User: My starting design is an 87-residue minibinder against a DUF2769 domain-containing protein. How does it sit?

Target: MEEERLAICEKCGIYNCMRNLCNSSLYINPDNNTVSDTKKKGYIKGCGCYIPTKIKRESNHCPANKW

Starting design: SLRRRVLSLKRSLQSRLRRLIKTAKTKAQRRLYKNYLSAMTYMINEFIKKNFPHGEEEGIVSEEDVDEFISNQRNSMEDVLEVAAQQ

The two are predicted to dock like this:
């Protein structure tokens, strides 16, 4: 579970691996994985969450539905 | 004001984390709290910089977006506390 979730985040264009954060200043289109610096229709804002602990709790979800 | 609400969140979480660092029972707990304190501080500072670029109290951000950001940071703190309890 957590290993699979981390692998998904590590390939996600809005994940900041140096800080271990989903970047809330970026937006991702979950249908085609394109990234934008600005809000656009169909784009989901990064949650701003600390990923090393978020991935460990079963009840947590990616807001872009990637996990 | 929206800016003040975000600053209040920052101070509250930093204060809790500094206390948790002081009272951490294991080196693993202490490292987790320190890493999260650094990461959370960075994310909140970036949110402030992007959404209140001139120090204005209401910024270029909706109340809904501020509420969502605050909720997400509180949830992150709960995740950290839960994982730390298992260290």
């Amino acid at each position: 579970m957590e290993e699979e979730r981390l692998a998904i985040c590590e390939k996600c264009g809005i994940y900041n691996c140096m800080r271990n954060l989903c970047n809330s200043s970026l937006y991702i289109n979950p249908d085609n994985n394109t990234v934008s610096d600005t809000k656009k229709k169909g784009y989901i804002k990064g949650c701003g969450c600390y990923i090393p602990t978020k991935i460990k709790r079963e009840s947590n979800h990616c807001p872009a539905n990637k996990w | 004001s929206l800016r003040r609400r975000v600053l209040s969140l920052k101070r509250s979480l930093q204060s809790r984390l500094r206390r948790l660092i002081k009272t951490a029972k294991t080196k693993a707990q202490r490292r987790l709290y320190k890493n999260y304190l650094s990461a959370m501080t960075y994310m909140i500072n970036e949110f402030i910089k992007k959404n209140f670029p001139h120090g204005e109290e209401e910024g270029i951000v909706s109340e809904e977006d501020v509420d969502e950001f605050i909720s997400n940071q509180r949830n992150s703190m709960e995740d950290v506390l839960e994982v730390a309890a298992q260290q």

Advisor: Its second and third helices face the target. On helix 2, Tyr36, Ala39, Tyr42 and Met43 cover a patch around target Leu21 and Tyr50, while Lys50 hydrogen-bonds to the backbone of target Ser25 and Asp37. On helix 3, Asn72 and Gln73 bond to the backbone of target Cys47 and Gly48, and Asp65 and Asp79 form salt bridges with target Lys45 and Arg57. All structures and effects on binding here are computed predictions, not measurements.

User: With that as the template, what does Tyr42→Arg + Glu68→Pro do to the binder?

Advisor: The pair is predicted to be deleterious. Tyr42 lies against target Arg19 and Leu21, whereas arginine loses the leucine and puts like charges together. Proline may also strain helix 3, so either mutation could be responsible.

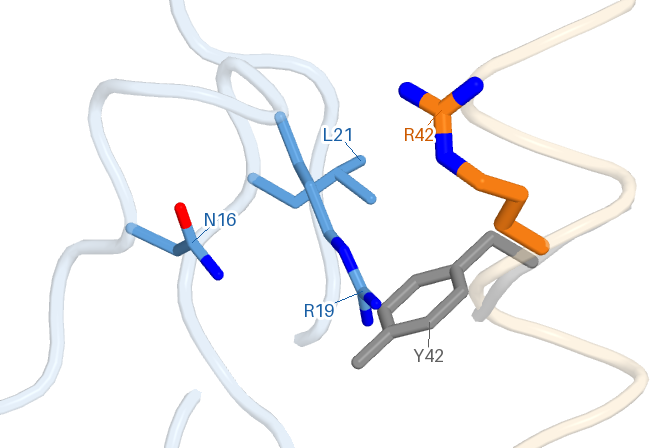
Tyr42→Arg near target Arg19 and Leu21, with the old side chain gray, the new one orange and target residues blue. Here and below, any dashes link polar atoms that lie close in one sampled model; only those that persist from model to model count as bonds in the text.

User: What about Ala39→Ser + Asp79→Lys?

Advisor: The modelled interface deteriorates sharply. The binder has no reliable placement, so new contacts cannot be read. Plausibly, lysine is repelled by target Arg57, the partner of Asp79, and serine suits the nonpolar patch less than alanine.

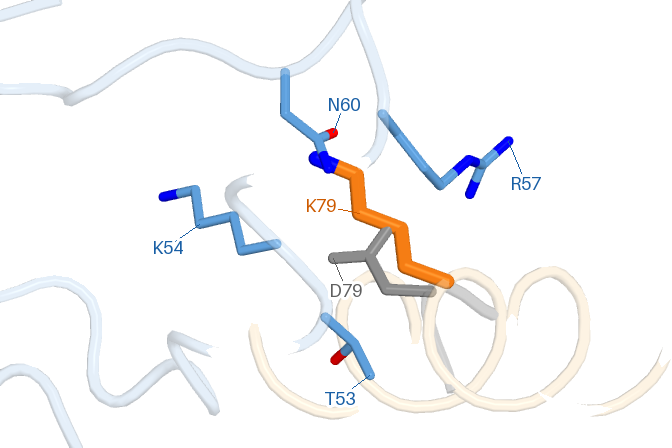
Asp79→Lys laid onto the template's pose, near target Arg57 and Asn60.

User: And Ala39→Leu + Glu78→Asp?

Advisor: This design is predicted to be strongly deleterious. Leu39 keeps alanine's contacts and also reaches target Arg19, while position 78 stays peripheral. Binder Asp65 loses its salt bridge. The larger side chain may shift the helices, but the contacts hardly explain so large a drop.

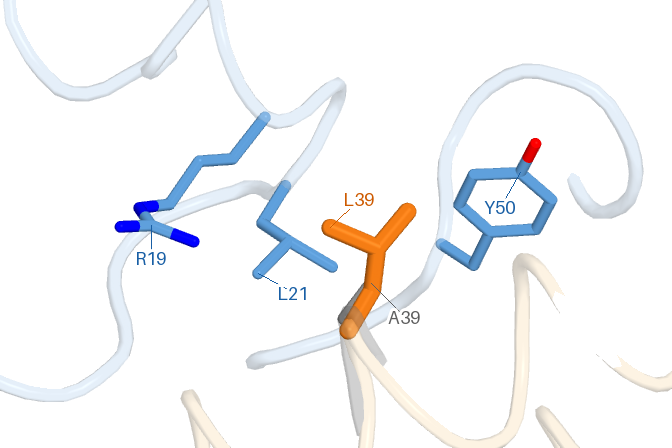
Ala39→Leu among target Arg19, Leu21 and Tyr50.

User: How does Ala39→Glu + Tyr42→Phe fare?

Advisor: The modelled interface deteriorates. Glu39 gains a salt bridge with target Arg19, but Phe42 loses target Leu21, and binder Lys50 loses its bond to target Asp37. Placing a charge against nonpolar surface may cost more than the bridge returns.

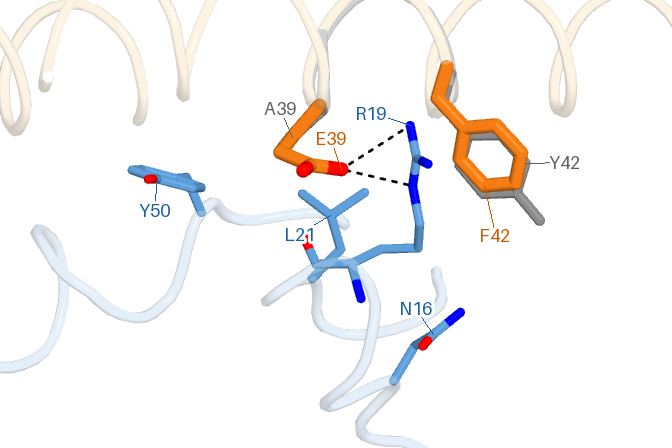
Ala39→Glu + Tyr42→Phe beside target Arg19, Leu21 and Tyr50.

User: What happens with Tyr36→Arg + Ala39→Gly + Asp79→Glu?

Advisor: Together they are predicted to be deleterious. Arg36 still meets target Tyr50, but Gly39 gives up alanine's packing. Glu79 keeps the polar links to target Arg57 and Asn60 while leaving target Thr53 and Lys54. A looser fit at either site could matter.

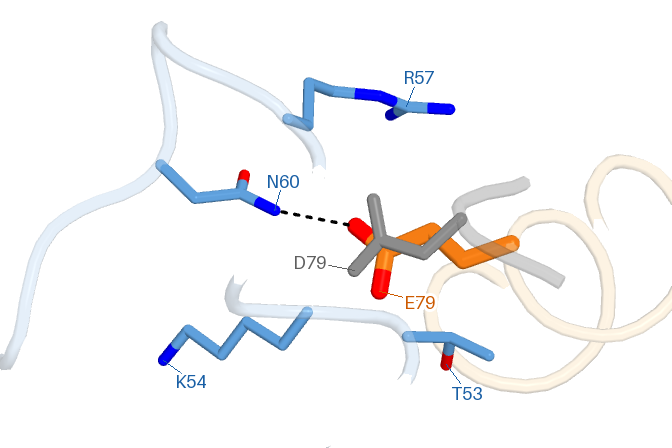
Asp79→Glu with target Thr53, Lys54, Arg57 and Asn60.

User: And Lys50→Leu + Asn72→Met + Glu82→Gln?

Advisor: Here the modelled interface deteriorates. Leu50 and Met72 still touch the target, but their side chains cannot donate the hydrogen bonds that lysine and asparagine make to its backbone. A new bond from Gln82 to target Arg57 apparently fails to compensate.

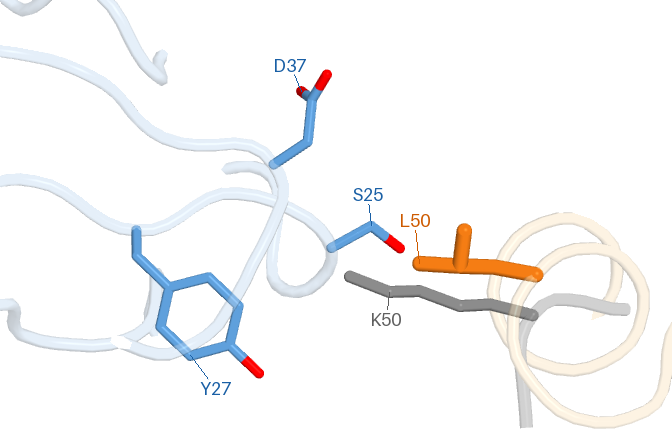
Lys50→Leu near target Ser25, Tyr27 and Asp37.

User: What does Asp65→Glu + Ser76→Asp + Glu82→Leu do?

Advisor: It is predicted to be beneficial, and this design becomes the template. Where Ser76 only grazes the target, Asp76 settles against target Cys49 and Tyr50 and hydrogen-bonds to the latter's backbone. Glu65 keeps the bridge to target Lys45, and Leu82 largely leaves target Arg57. Asp76 is the likeliest contributor, though it is not tested alone.

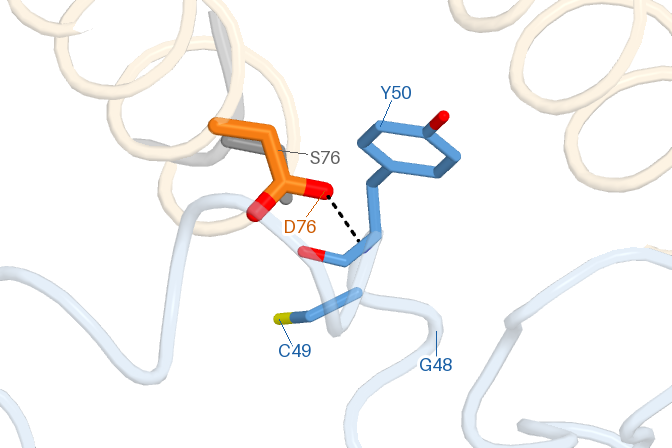
Ser76→Asp beside target Gly48, Cys49 and Tyr50.

User: How about Tyr36→Trp + Ala39→Glu?

Advisor: The prediction is strongly deleterious, with no dependable pose. Both mutations add bulk beside target Tyr50, and one adds charge, so crowding or a poorly solvated carboxylate may be the cause.

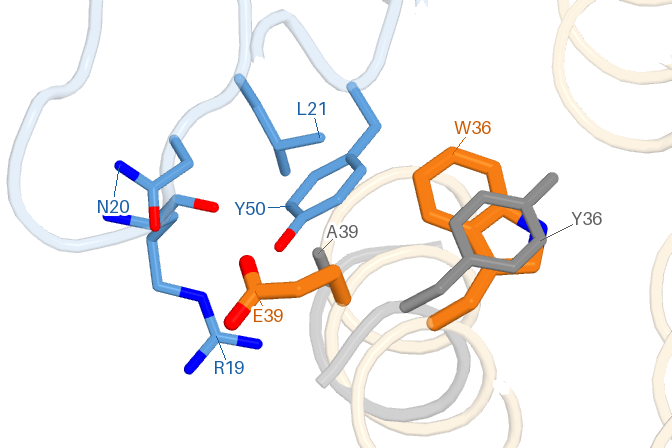
Tyr36→Trp + Ala39→Glu near target Arg19, Leu21 and Tyr50.

User: And Leu32→Met + Glu65→Met?

Advisor: The modelled interface deteriorates markedly. Neither methionine holds a lasting contact. Leu32 is already marginal in the template, so losing the salt bridge from Glu65 to target Lys45 seems the more probable cost.

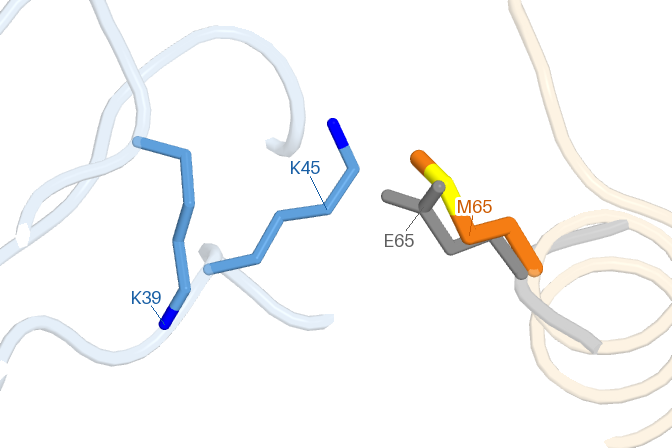
Glu65→Met near target Lys39 and Lys45.

User: What comes of Leu2→Lys + Val61→Glu?

Advisor: The modelled interface improves, and both mutations join the template. Position 2, on helix 1, has no stable target contact either way. In the binder's loop, Glu61 reaches target Lys45, which valine does not, and Glu65 pairs with target Lys39 instead. Giving each lysine an acidic partner may explain the gain.

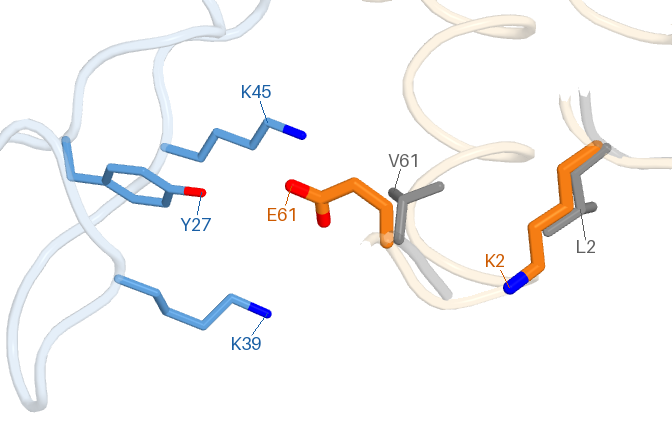
Leu2→Lys + Val61→Glu, with target Tyr27, Lys39 and Lys45.

User: What about Lys50→Arg + Asn72→Ser?

Advisor: These are predicted to be deleterious. Both new residues preserve the backbone hydrogen bonds, but the shorter Ser72 no longer rests against target Cys49. That packing may matter, although a cost from arginine cannot be excluded.

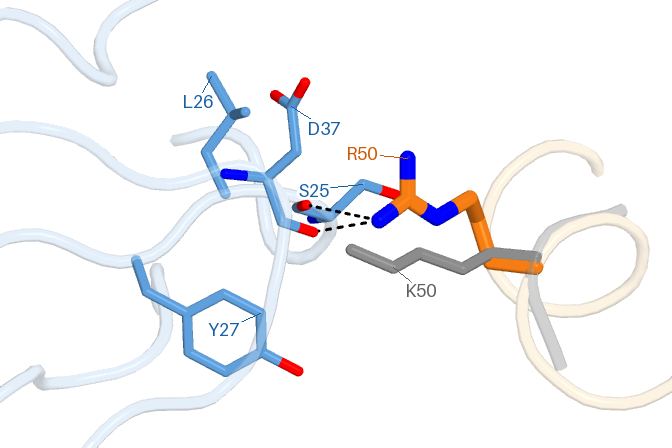
Lys50→Arg beside target Ser25, Tyr27 and Asp37.

User: And Tyr42→Phe + Glu65→Lys + Asp76→Gly?

Advisor: The modelled interface deteriorates severely. Phe42 again loses target Leu21, Lys65 cannot pair with target Lys39, and Gly76 gives up aspartate's packing and backbone bond. With several sites disrupted, the loss cannot be assigned to one.

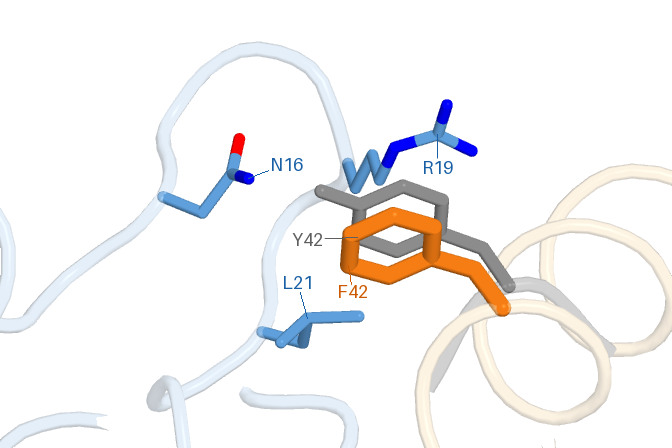
Tyr42→Phe near target Asn16, Arg19 and Leu21.

User: How does Lys50→Ala + Asp79→Ser do?

Advisor: It is predicted to be deleterious. Ala50 loses the backbone bonds to target Ser25 and Asp37. Ser79 still bonds to target Asn60 but lacks the charge for target Arg57. Binder Asn75 and Glu78 engage that arginine instead, which may cushion the loss.

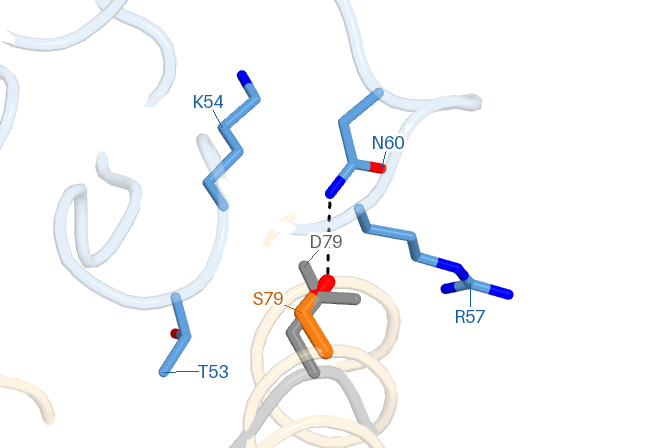
Asp79→Ser among target Thr53, Arg57 and Asn60.

User: What about Lys50→Leu + Asp76→Tyr + Val80→Thr?

Advisor: A strongly deleterious effect is predicted, and the binder's position becomes uncertain. The mutations remove side chains that bond to the target backbone and put a polar group where Val80 meets target Thr53. Tyrosine may also be too large for position 76.

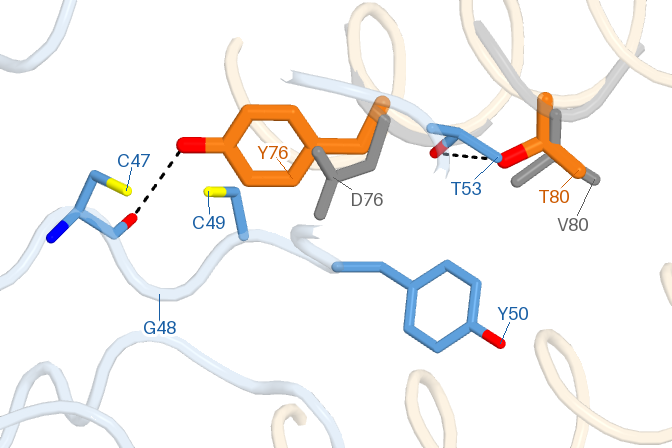
Asp76→Tyr + Val80→Thr near target Cys49, Tyr50 and Thr53.

User: And Phe69→Met + Asp76→Gln?

Advisor: The modelled interface deteriorates greatly. Met69 loses phenylalanine's contact with target Ser24. Gln76 bonds to the backbone of target Gly48 and Tyr50 but no longer packs against that tyrosine, and binder Met43 and Asn72 also lose packing. Hydrogen bonds alone seem insufficient here.

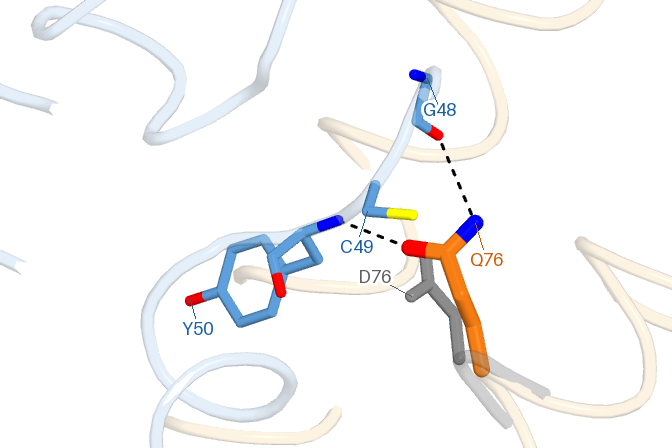
Asp76→Gln beside target Gly48, Cys49 and Tyr50.

User: What does Ser38→Ile + Ala39→Leu give?

Advisor: The combination is predicted to be highly deleterious. Ile38 finds no lasting partner, and Leu39 touches the same target residues as alanine, so the contacts explain little. Every design replacing Ala39 fares worse, suggesting that a methyl group fits best, though each carries other mutations.

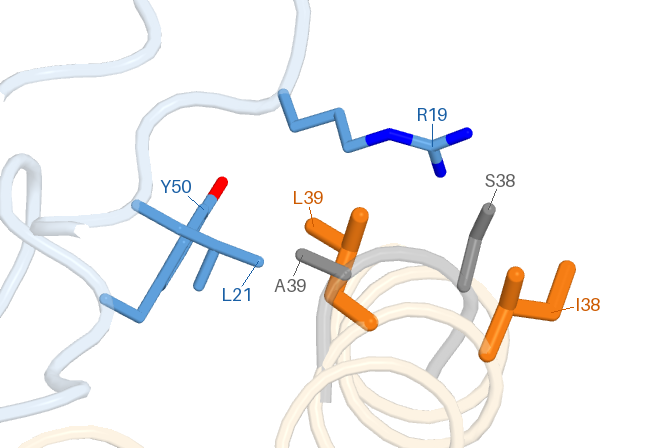
Ser38→Ile + Ala39→Leu near target Arg19, Leu21 and Tyr50.

User: How about Tyr36→Phe + Met43→Ser?

Advisor: This pair is predicted to be beneficial and is carried into the template. Phe36 stays against target Tyr50, so the hydroxyl appears dispensable. Ser43 still touches target Leu21 and trades methionine's other packing for a hydrogen bond to the backbone of target Gly48. A small polar residue may suit that backbone better, but the two effects are not separated.

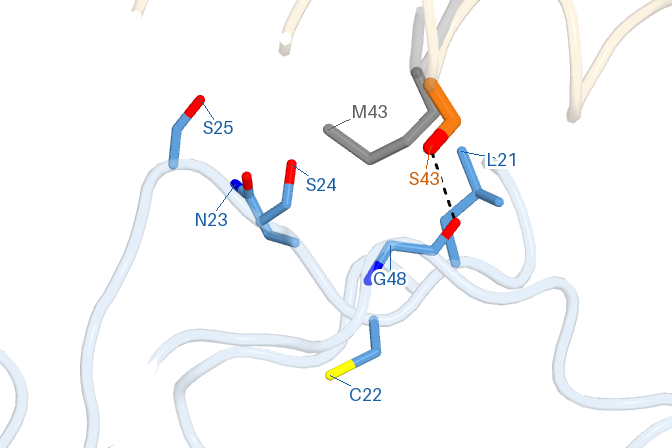
Met43→Ser among target Leu21, Ser24 and Gly48.

User: And Asn35→Arg + Glu61→Trp + Phe69→Gly?

Advisor: The modelled interface deteriorates. In this template Glu61 bridges target Lys39 and Lys45, whereas tryptophan only leans on the latter, which binder Glu65 now picks up. Position 35 remains marginal, and Gly69 loses light contacts and may destabilize helix 3.

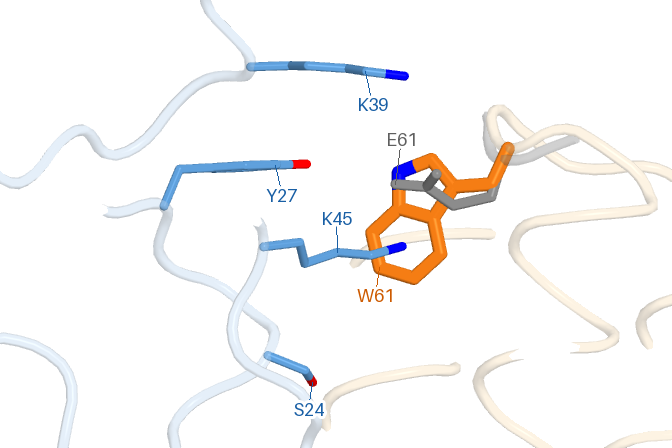
Glu61→Trp near target Tyr27, Lys39 and Lys45.

User: What happens with His54→Asp + Glu61→Val?

Advisor: The change is predicted to be neutral, so the template stays. Loop position 54 has no persistent contact either way. Val61 loses the salt bridges, but Glu65 takes over target Lys45, suggesting that the two acids can partly cover for each other.

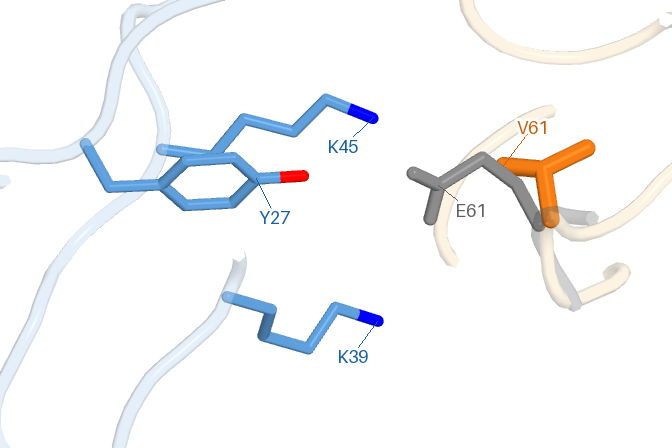
Glu61→Val near target Tyr27, Lys39 and Lys45.

User: Which design is best overall?

Advisor: It is the template carrying Leu2→Lys + Tyr36→Phe + Met43→Ser + Val61→Glu + Asp65→Glu + Ser76→Asp + Glu82→Leu. Its modelled interface improves greatly on the starting design and is predicted with confidence.

Final design: SKRRRVLSLKRSLQSRLRRLIKTAKTKAQRRLYKNFLSAMTYSINEFIKKNFPHGEEEGIESEEEVDEFISNQRNDMEDVLLVAAQQ

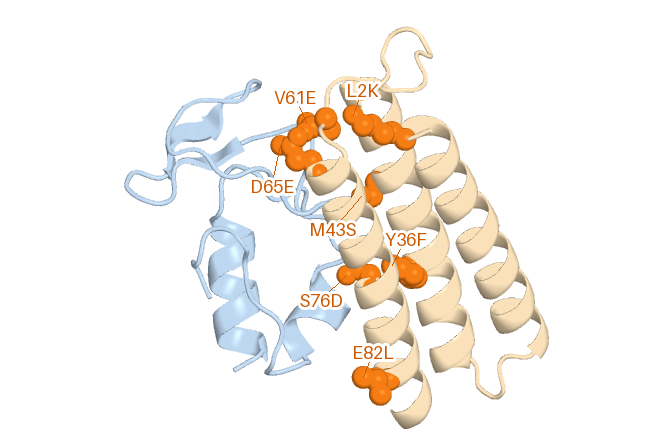
The final complex, with the target pale blue, the binder pale orange and side chains that differ from the start as orange spheres.

User: What does this target want from a binder?

Advisor: The predictions favor a close fit over target Leu21 and Tyr50, with phenylalanine or tyrosine at binder position 36, alanine at 39 and tyrosine at 42. Binder Val80 and Val83 add nonpolar contact at target Thr53.

They also favor polar side chains that reach the target's loop backbone. Binder Ser43, Asn72, Gln73 and Asp76 bond along target Cys47 to Tyr50, and binder Lys50 bonds to target Asp37. Acids complement the basic residues on either side, with binder Asp79 facing target Arg57 and glutamate at 61 or 65 facing target Lys39 and Lys45.

The predictions disfavor bulk or charge at binder position 39, positive charge at 42, 65 or 79, nonpolar replacements at 50 and 72, and giving up Asp76. Because the mutations come in combinations, these preferences are inferences, firmest where several designs agree.